# Reading an antibody interface, swap by swap

The target is a carrier domain-containing protein from Gammaproteobacteria, possibly just one domain of it: MGLDAVEFIISIEKHYSITLPDEDLEGLAVVGNFVVYVANACEMQNGNEIEFEEVYETVKCFLYRDFNIPANEINLKSHFVNDLGMG

The starting binder is an antibody Fv: VH: EVQLVESGGGLVQPGGSLRLSCAASGFTSSNYFIHWVRQAPGKGLEWVGAILPKGGFTNYADSVKGRFTISADTSKNTAYLQMNSLRAEDTAVYYCARLQLFGRYFSLLYWGQGTLVTVSS VL: DIQMTQSPSSLSASVGDRVTITCRASQVTDNSVAWYQQKPGKAPKLLIYAATKLQSGVPSRFSGSGSGTDFTLTISSLQPEDFATYYCQQGDWISYTFGQGTKVEIK

The predicted pose of the binder on its target:
């Protein structure tokens, strides 16, 4: 992942009670890739089937709350750094 | 054990329609994307499109946009490929495949046996 | 969309030969690149994922290398069961493309 926003990652980890290894995050620069990764992590780590749409809405909520990025500026093809400025 | 079985292939005239099914078993999650990949006789693999069964997210190759529709019935663990306005160049074996994440990496680990669609007068 | 250009389109080789197949992406990738083997009448079989990682149950003579735009599948010592067609593939969560394939034939 091209994200260096530690606070965002911690919020996601706490919300879903999962661990997101730094080595995987370095390559997850696109919102859709990240959402799928998080949904899969929930299932693999905790057995929790969380819907892709629910994870996506959580991601949008936390980006607005933590980084003041309006939900209408976010889509699944957005690049966290290049498109959303999280660099 | 994850298994995918395609069905619904056959002979159809140009301009006709056909619906393929991809029956899945061994799935433990509704978050898996089902992909359709086709192979014309003597040719290479061509990605057709994908669906996340729950939530209905889809995407299509340009070659089939507007003519093909992918849908799913999660209660039956089945994805469908509705093919309309069929052309001779749509003649192919159609495979369904399931996305598998390896960490952050995406690949198609599980494949069905394929079903043949022949578009001919 | 990212296009994958595979080279060569076919090659002839003998058992024991080292075989190298290349694939070039039209744009820099995140290395979600896979290699598949396909025998006539069969579905493709995953060999390599993440550009370089060997899938479980695949013989160690297969290896993948490269990053960014240039990727290589290598068979270090070709065996009789390796005569097949090989495809590279790039994908993300929803969009996928295959190379055109490389047919490996007995010399």
């Amino acid at each position: 992942m091209g994200l260096d926003a530690v606070e965002f990652i911690i919020s996601i980890e706490k919300h879903y009670s999962i661990t997101l290894p730094d080595e995987d995050l370095e390559g997850l620069a696109v919102v859709g890739n990240f959402v799928v990764y998080v949904a899969n992590a929930c299932e693999m780590q905790n057995g929790n089937e969380i819907e892709f749409e629910e994870v996506y809405e959580t991601v949008k909520c936390f980006l607005y709350r933590d980084f003041n990025i309006p939900a209408n500026e976010i889509n699944l093809k957005s690049h966290f750094v290049n498109d959303l400025g999280m660099g | 054990e994850v298994q995918l079985v395609e069905s619904g292939g056959g002979l159809v005239q140009p301009g006709g329609s056909l619906r393929l099914s991809c029956a899945a078993s061994g799935f433990t999650s509704s978050n898996y994307f089902i992909h359709w990949v086709r192979q014309a006789p003597g040719k290479g693999l061509e990605w057709v499109g994908a669906i996340l069964p729950k939530g209905g997210f889809t995407n299509y190759a340009d070659s089939v946009k507007g003519r093909f529709t992918i849908s799913a019935d999660t209660s039956k663990n089945t994805a469908y490929l509705q093919m309309n306005s069929l052309r001779a160049e749509d003649t192919a074996v159609y495979y369904c495949a399931r996305l598998q994440l390896f960490g952050r990496y995406f690949s198609l680990l599980y494949w069905g046996q394929g079903t043949l669609v022949t578009v001919s007068s | 969309d990212i296009q994958m250009t595979q080279s060569p389109s076919s090659l002839s080789a003998s058992v024991g030969d080292r075989v190298t197949i290349t694939c070039r992406a039209s744009q820099v990738t995140d290395n979600s690149v896979a290699w598949y083997q396909q025998k006539p009448g069969k579905a493709p079989k995953l060999l390599i994922y993440a550009a370089t990682k060997l899938q479980s149950g695949v013989p160690s003579r297969f290896s993948g290398s490269g990053s960014g735009t240039d990727f290589t599948l290598t068979i270090s010592s070709l065996q009789p069961e390796d005569f097949a067609t090989y495809y590279c593939q790039q994908g993300d969560w929803i969009s996928y493309t295959f190379g055109q394939g490389t047919k490996v034939e007995i010399k």

The site is largely helical. It has a hydrophobic patch (Val36, Phe52, Leu76), polar residues such as Asn33 and Asn40, and an acidic stretch (Glu49, Glu51, Glu53). Numbering is sequential along each chain, and binder residues are marked heavy-chain or light-chain. All structures and binding effects here come from computation, not experiment.

Each design is built from the current lead and compared with it, beginning with the starting Fv.

## Design 1

After heavy-chain Y32K + F106T, does binding to the target go down?

Prediction: Yes, sharply.

In the lead, heavy-chain Phe106 rests on target Asn33 and Val36, while heavy-chain Tyr32 only grazes Asn40 and Glu43. The variant has no reliable modelled pose. Threonine probably covers Val36 less well than a ring does, though the new lysine may share the blame.

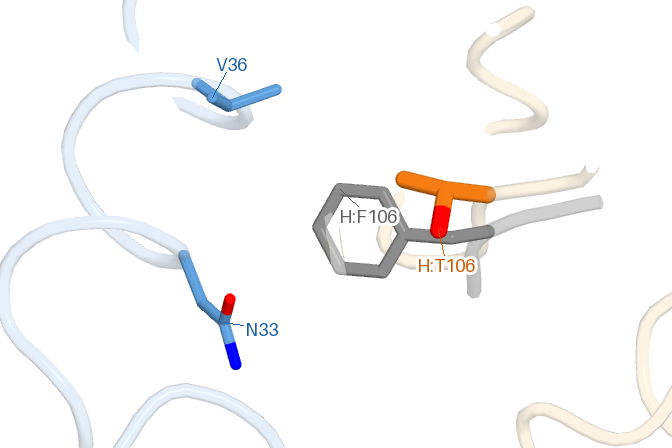
Heavy-chain F106T beside Asn33 and Val36, with the old side chain gray, the new one orange and target residues blue. Only one of the repeated predictions is pictured each time, with dashes for its possible hydrogen bonds; a bond that most other predictions lack is treated as absent in the text.

## Design 2

For binding, is heavy-chain K54Q + F106L an upgrade or a downgrade?

Prediction: A large downgrade.

Heavy-chain Lys54 forms a salt bridge with target Glu51, which neutral glutamine cannot do. Leucine keeps heavy-chain position 106 hydrophobic but lacks the flat face that lies on Asn33 and Val36. The variant cannot be placed with confidence. Both failed designs remove Phe106, which makes that loss a suspect.

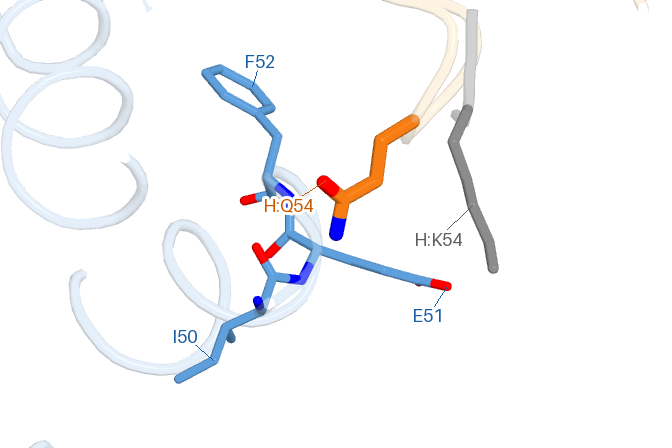
Heavy-chain K54Q, laid onto the earlier design's pose, near target Ile50, Glu51 and Phe52.

## Design 3

How does heavy-chain T28R + K54R compare with the current lead?

Prediction: It probably underperforms by a wide margin.

Heavy-chain Thr28 hydrogen-bonds to target Glu43, and heavy-chain Lys54 pairs with Glu51. Arginines look well suited to these acids, yet no dependable pose emerges. The contacts do not explain why, but matching charges is evidently not enough.

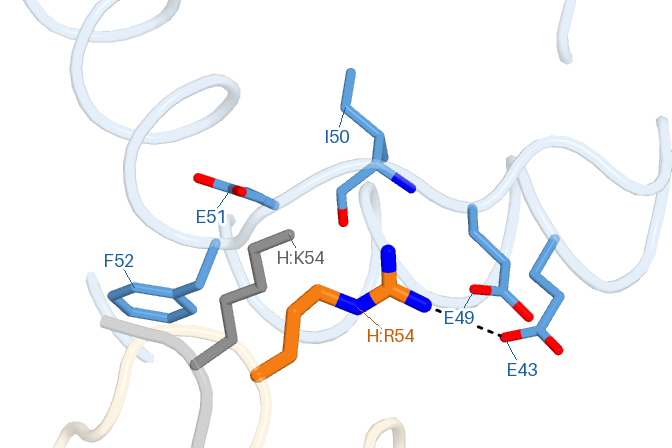
Heavy-chain K54R with target Glu43, Glu49, Glu51 and Phe52.

## Design 4

True or false: heavy-chain L52D + light-chain S95V strengthens binding.

Prediction: False; binding gets weaker.

Heavy-chain Leu52 sits against target Phe52, whereas light-chain Ser95 has no stable contact. The variant's pose is uncertain. Aspartate is the likelier culprit, since it puts a negative charge against a hydrophobic ring on an already acidic surface.

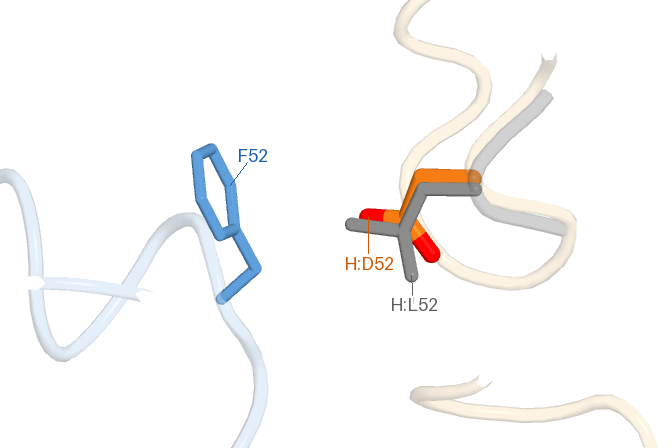
Heavy-chain L52D next to target Phe52.

## Design 5

What does heavy-chain L52F + L101R do to affinity?

Prediction: Affinity decreases greatly.

The two heavy-chain leucines meet target Phe52 (from position 52) and Val36 and Asn40 (from position 101). Both replacements are bulkier, and arginine brings a charge to Val36. Crowding or burial of that charge could be responsible, but there is no trustworthy pose to check.

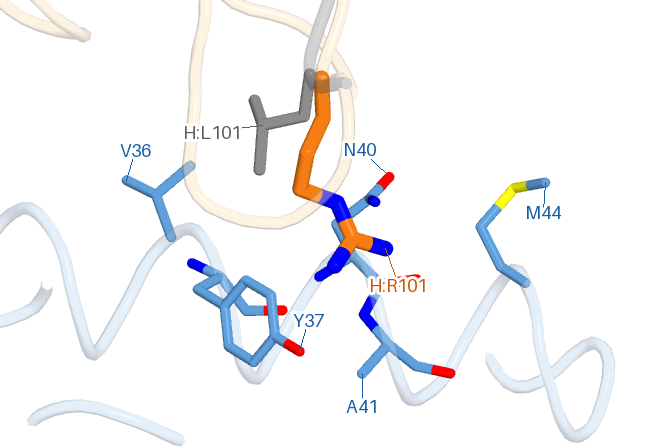
Heavy-chain L101R, laid onto the earlier design's pose, near target Val36, Tyr37 and Asn40.

## Design 6

True or false: heavy-chain F33Y + F57L would boost affinity.

Prediction: False; affinity drops steeply.

Heavy-chain Phe33 touches target Val36, and heavy-chain Phe57 spans Phe52 and Leu76. One swap adds a hydroxyl near a nonpolar contact, and the other removes a broad ring. Either might disturb the patch, and the variant finds no convincing pose.

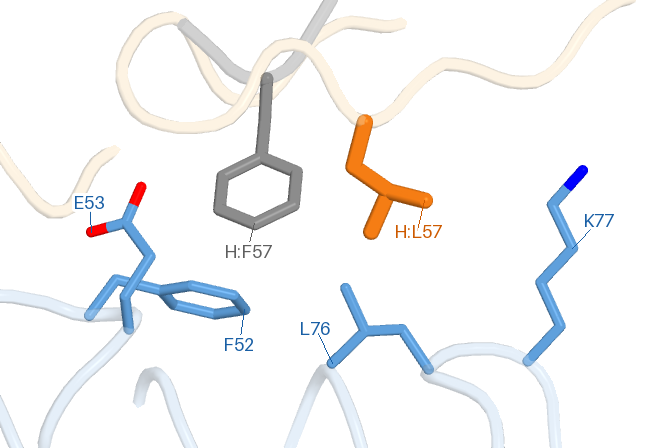
Heavy-chain F57L near target Phe52, Leu76 and Lys77.

## Design 7

After heavy-chain F57S + light-chain D92Y, does binding go down?

Prediction: Yes, by a lot.

Serine is too small and polar to replace heavy-chain Phe57 over target Phe52 and Leu76. Light-chain Asp92 only brushes Asn33, so it has less contact to lose. Again the pose is unreliable. Two large losses now involve Phe57, suggesting that its ring matters, although neither isolates it.

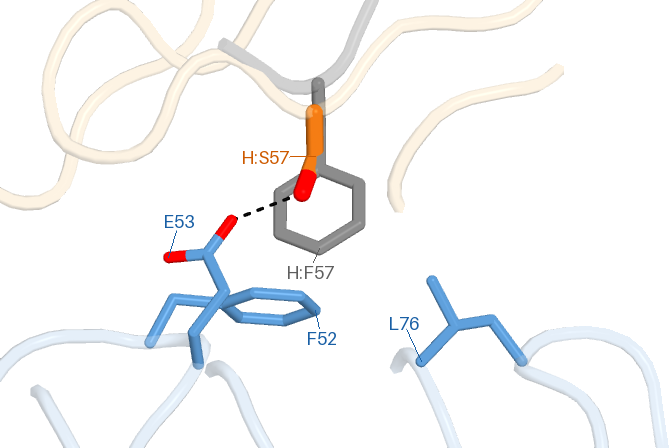
Heavy-chain F57S near target Phe52, Glu53 and Leu76.

## Design 8

Is heavy-chain L101V + light-chain W93F an upgrade or a downgrade for binding?

Prediction: An upgrade.

Heavy-chain Val101 keeps target Asn40 but lets go of Val36. Light-chain Phe93 gives up tryptophan's contact with Phe52 while retaining Gly32, Asn33, Val36, Leu76 and the backbone hydrogen bond to Asn33. Elsewhere, heavy-chain Asn31 gains Phe52 and heavy-chain Phe57 gains Tyr56. Smaller hydrophobic side chains may let the surfaces settle together better. Both swaps enter the current lead.

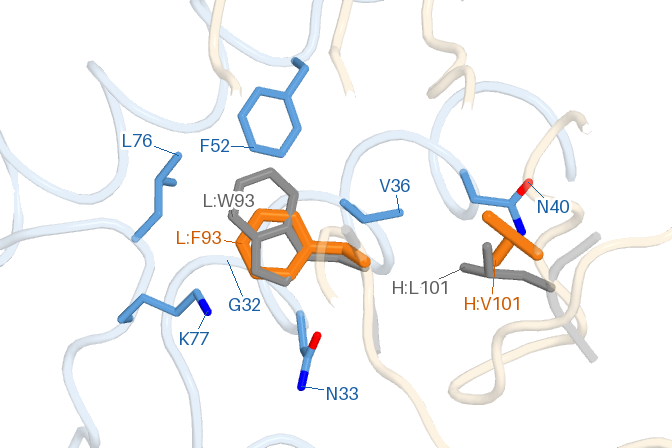
Light-chain W93F and heavy-chain L101V around target Gly32, Asn33, Val36, Asn40 and Leu76.

## Design 9

How does heavy-chain T28N + light-chain F93M measure up to the current lead?

Prediction: It probably underperforms.

Heavy-chain Thr28 by now only skims target Glu43 and Glu49, and asparagine makes no lasting contact. Light-chain Met93 keeps all of phenylalanine's partners and the backbone hydrogen bond. The contacts thus explain little, though a flexible chain may fill this spot less well than a rigid ring.

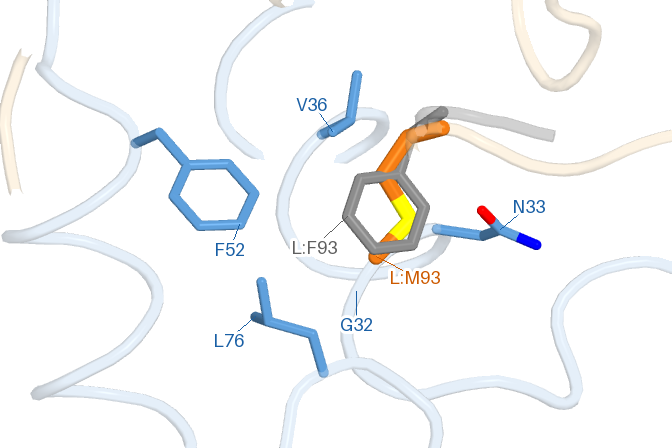
Light-chain F93M among target Gly32, Asn33, Val36 and Leu76.

## Design 10

True or false: heavy-chain S30R + L52V strengthens binding.

Prediction: True, binding improves.

Heavy-chain Ser30 has no steady partner in the current lead. Arginine there forms salt bridges with target Glu49 and Glu51, plus hydrogen bonds to Glu49, a natural match for the acidic stretch. Heavy-chain Val52 touches target Phe52, as leucine did. The arginine is the more visible change, but the two effects cannot be separated. Both swaps are kept.

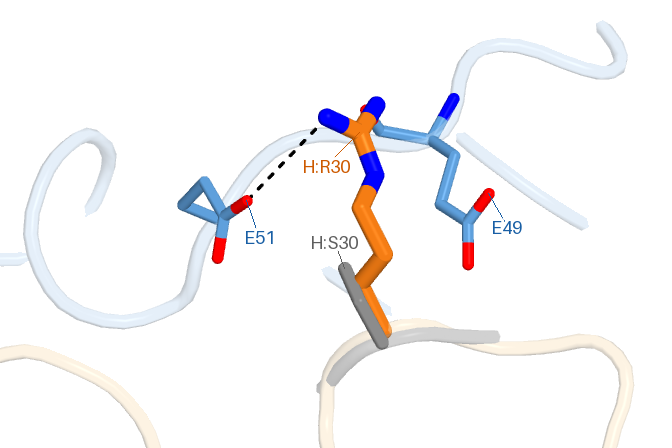
Heavy-chain S30R with target Glu49 and Glu51.

## Design 11

What is the effect of light-chain D92I + F93L on affinity?

Prediction: Affinity decreases markedly.

Light-chain Ile92 trades aspartate's faint contact with target Asn33 for packing on Lys77. Light-chain Leu93 keeps Gly32, Val36 and the backbone hydrogen bond, but no longer packs against Asn33, Phe52 or Leu76. Heavy-chain Arg104 also loses Tyr37. Leucine seems unable to cover the patch as the ring does.

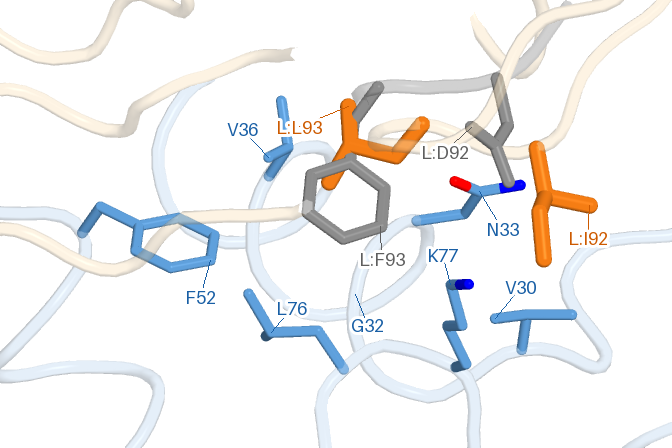
Light-chain F93L and D92I near target Asn33, Val36, Phe52, Leu76 and Lys77.

## Design 12

True or false: heavy-chain F33V + G55L + light-chain T29I would boost affinity.

Prediction: True, affinity goes up.

Heavy-chain Gly55 hardly reaches target Glu53, but leucine lies against Glu53, Tyr56 and Leu76. That added surface plausibly outweighs the retreat at heavy-chain position 33, where valine loses Val36 and only grazes Phe52. Light-chain position 29 stays out of contact. Heavy-chain Ser29 gains a hydrogen bond to Glu49 as heavy-chain Arg30 loses one. All three swaps carry forward.

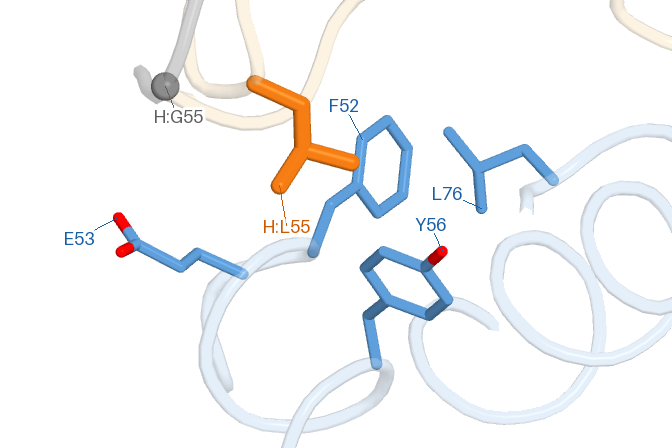
Heavy-chain G55L beside target Glu53, Tyr56 and Leu76.

## Design 13

After heavy-chain R30K + K54S + light-chain F93R, does binding go down?

Prediction: Yes, severely.

Lysine preserves the charge with which heavy-chain Arg30 pairs with target Glu51, and heavy-chain Lys54 is now only marginally in contact. The harshest change replaces light-chain Phe93, which covers Gly32, Val36 and Leu76, with a charged arginine. That is the probable cause, though the variant yields no credible pose.

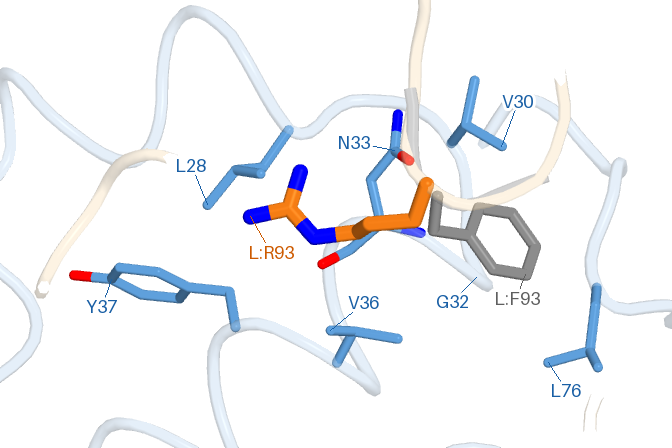
Light-chain F93R, laid onto the earlier design's pose, near target Gly32, Asn33, Val36 and Leu76.

## Design 14

For binding, is light-chain F93L + I94S an upgrade or a downgrade?

Prediction: A major downgrade.

Light-chain Leu93 holds target Asn33 and Val36 but loses Gly32, Leu76 and the backbone hydrogen bond. Light-chain Ser94 gives up isoleucine's contact with Lys77 and just brushes Val30 and Asn33. New contacts from heavy-chain Lys54, heavy-chain Leu55 and light-chain Asp92 do not compensate. Both designs with Leu93 lose Leu76, again pointing to the ring's reach.

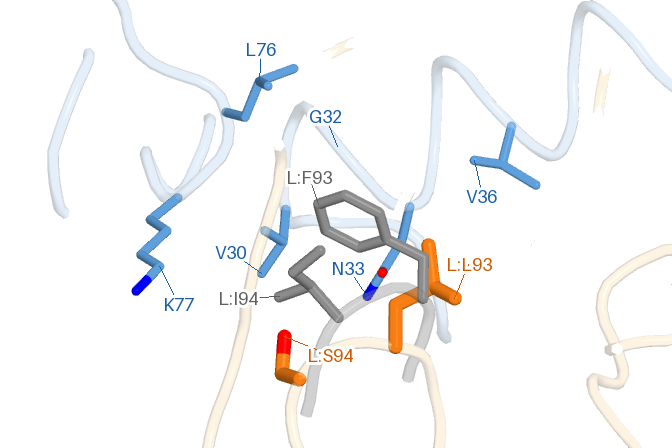
Light-chain F93L and I94S near target Gly32, Asn33, Val36, Leu76 and Lys77.

## Design 15

How does heavy-chain R30S + V52L + L55E compare with the current lead?

Prediction: It probably falls short.

Heavy-chain Ser30 loses arginine's links to target Glu49 and Glu51, while heavy-chain Leu52 still meets Phe52. Heavy-chain Glu55 touches Phe52 and Glu53 and hydrogen-bonds to the Glu53 backbone, but abandons Tyr56 and Leu76. Heavy-chain Val33 gains Phe52. Less cover on Leu76 and a more negative binder facing an acidic surface could both contribute.

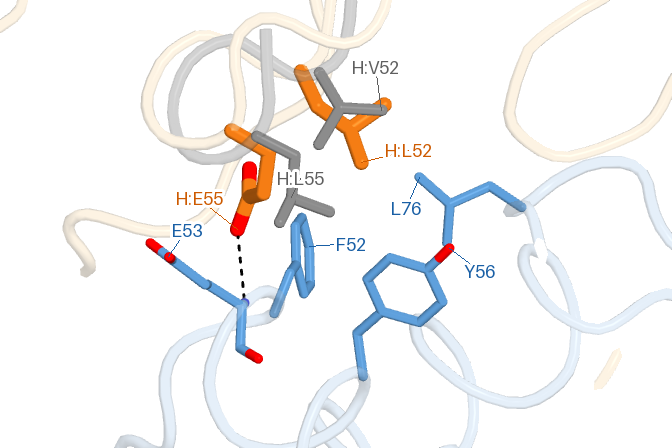
Heavy-chain L55E and V52L near target Phe52, Glu53, Tyr56 and Leu76.

## Design 16

True or false: heavy-chain K54S + light-chain Y96M strengthens binding.

Prediction: True, binding improves.

Heavy-chain position 54 goes from grazing target Glu51 and Glu53 to grazing Phe52 and Glu53. Light-chain position 96 has no steady contact either way, and light-chain Ile94 loses Lys77. These contacts do not account for the gain. Serine is evidently tolerated, so it probably did not cause the drop in design 13. Both swaps join the current lead.

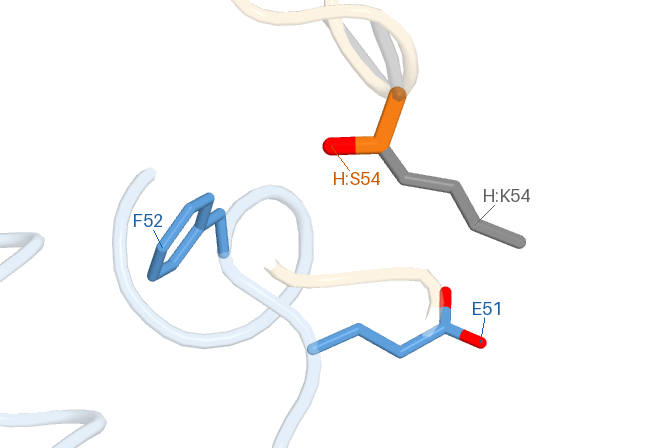
Heavy-chain K54S near target Glu51 and Phe52.

## Design 17

What does heavy-chain R30S + V101L do to affinity?

Prediction: It has no discernible effect.

Heavy-chain Ser30 replaces the salt bridge to target Glu51 with a hydrogen bond. Heavy-chain Leu101 adds Tyr37 to valine's contacts with Val36 and Asn40, while heavy-chain Phe106 loses Val36. The changes may cancel out, or each may matter little here. The current lead stays.

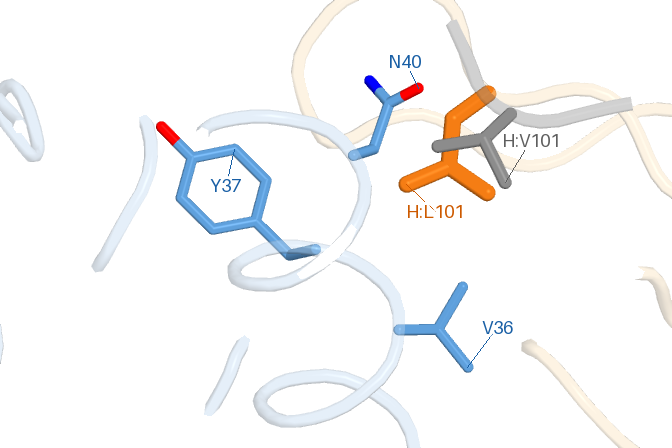
Heavy-chain V101L beside target Val36, Tyr37 and Asn40.

## The best design

Design 16 is the best overall, with a confidently modelled interface and far better predicted binding than the start. It carries heavy-chain S30R + F33V + L52V + K54S + G55L + L101V and light-chain T29I + W93F + Y96M.

Its sequence is: VH: EVQLVESGGGLVQPGGSLRLSCAASGFTSRNYVIHWVRQAPGKGLEWVGAIVPSLGFTNYADSVKGRFTISADTSKNTAYLQMNSLRAEDTAVYYCARLQVFGRYFSLLYWGQGTLVTVSS VL: DIQMTQSPSSLSASVGDRVTITCRASQVIDNSVAWYQQKPGKAPKLLIYAATKLQSGVPSRFSGSGSGTDFTLTISSLQPEDFATYYCQQGDFISMTFGQGTKVEIK

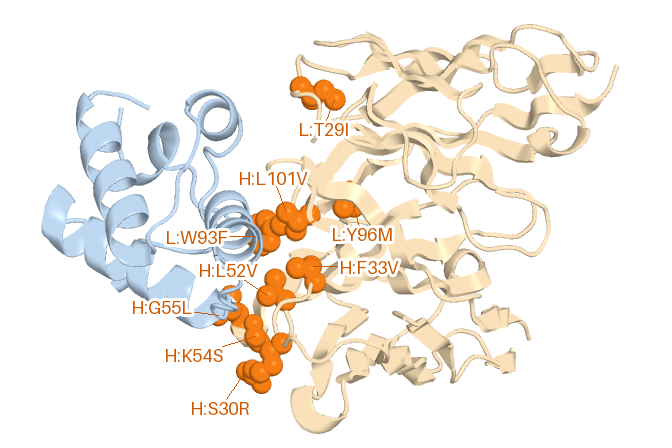
The final complex, with the target pale blue, the binder pale orange and side chains that differ from the start as orange spheres.

## What this target wants

The predictions favor aromatic rings over the hydrophobic patch. Light-chain Phe93 covers target Gly32, Asn33, Val36 and Leu76, heavy-chain Phe57 lies on Leu76 and Lys77, and heavy-chain Phe106 meets Asn33 and Val36. Every design that removes a ring from one of these positions fares worse, though always alongside other swaps.

Around the rings, they favor modest aliphatic side chains on the heavy chain: valine at 52 against target Phe52, leucine at 55 against Glu53 and Leu76, and valine or leucine at 101 against Val36 and Asn40.

Along the acidic stretch, they favor hydrogen-bond donors. Heavy-chain Ser29 engages Glu49, heavy-chain Asn31 bonds to the backbone of Ile50 and Phe52, and heavy-chain Arg30 pairs with Glu51, although serine can serve there too. Heavy-chain Arg104 and Asn59 also make contacts, but are never varied.

The predictions disfavor acids at heavy-chain 52 and 55, extra bulk at heavy-chain 52, and arginine at heavy-chain 101 or light-chain 93. Positive charge is no general remedy on this acidic target: it appears useful only where it reaches a glutamate and leaves the hydrophobic contacts intact.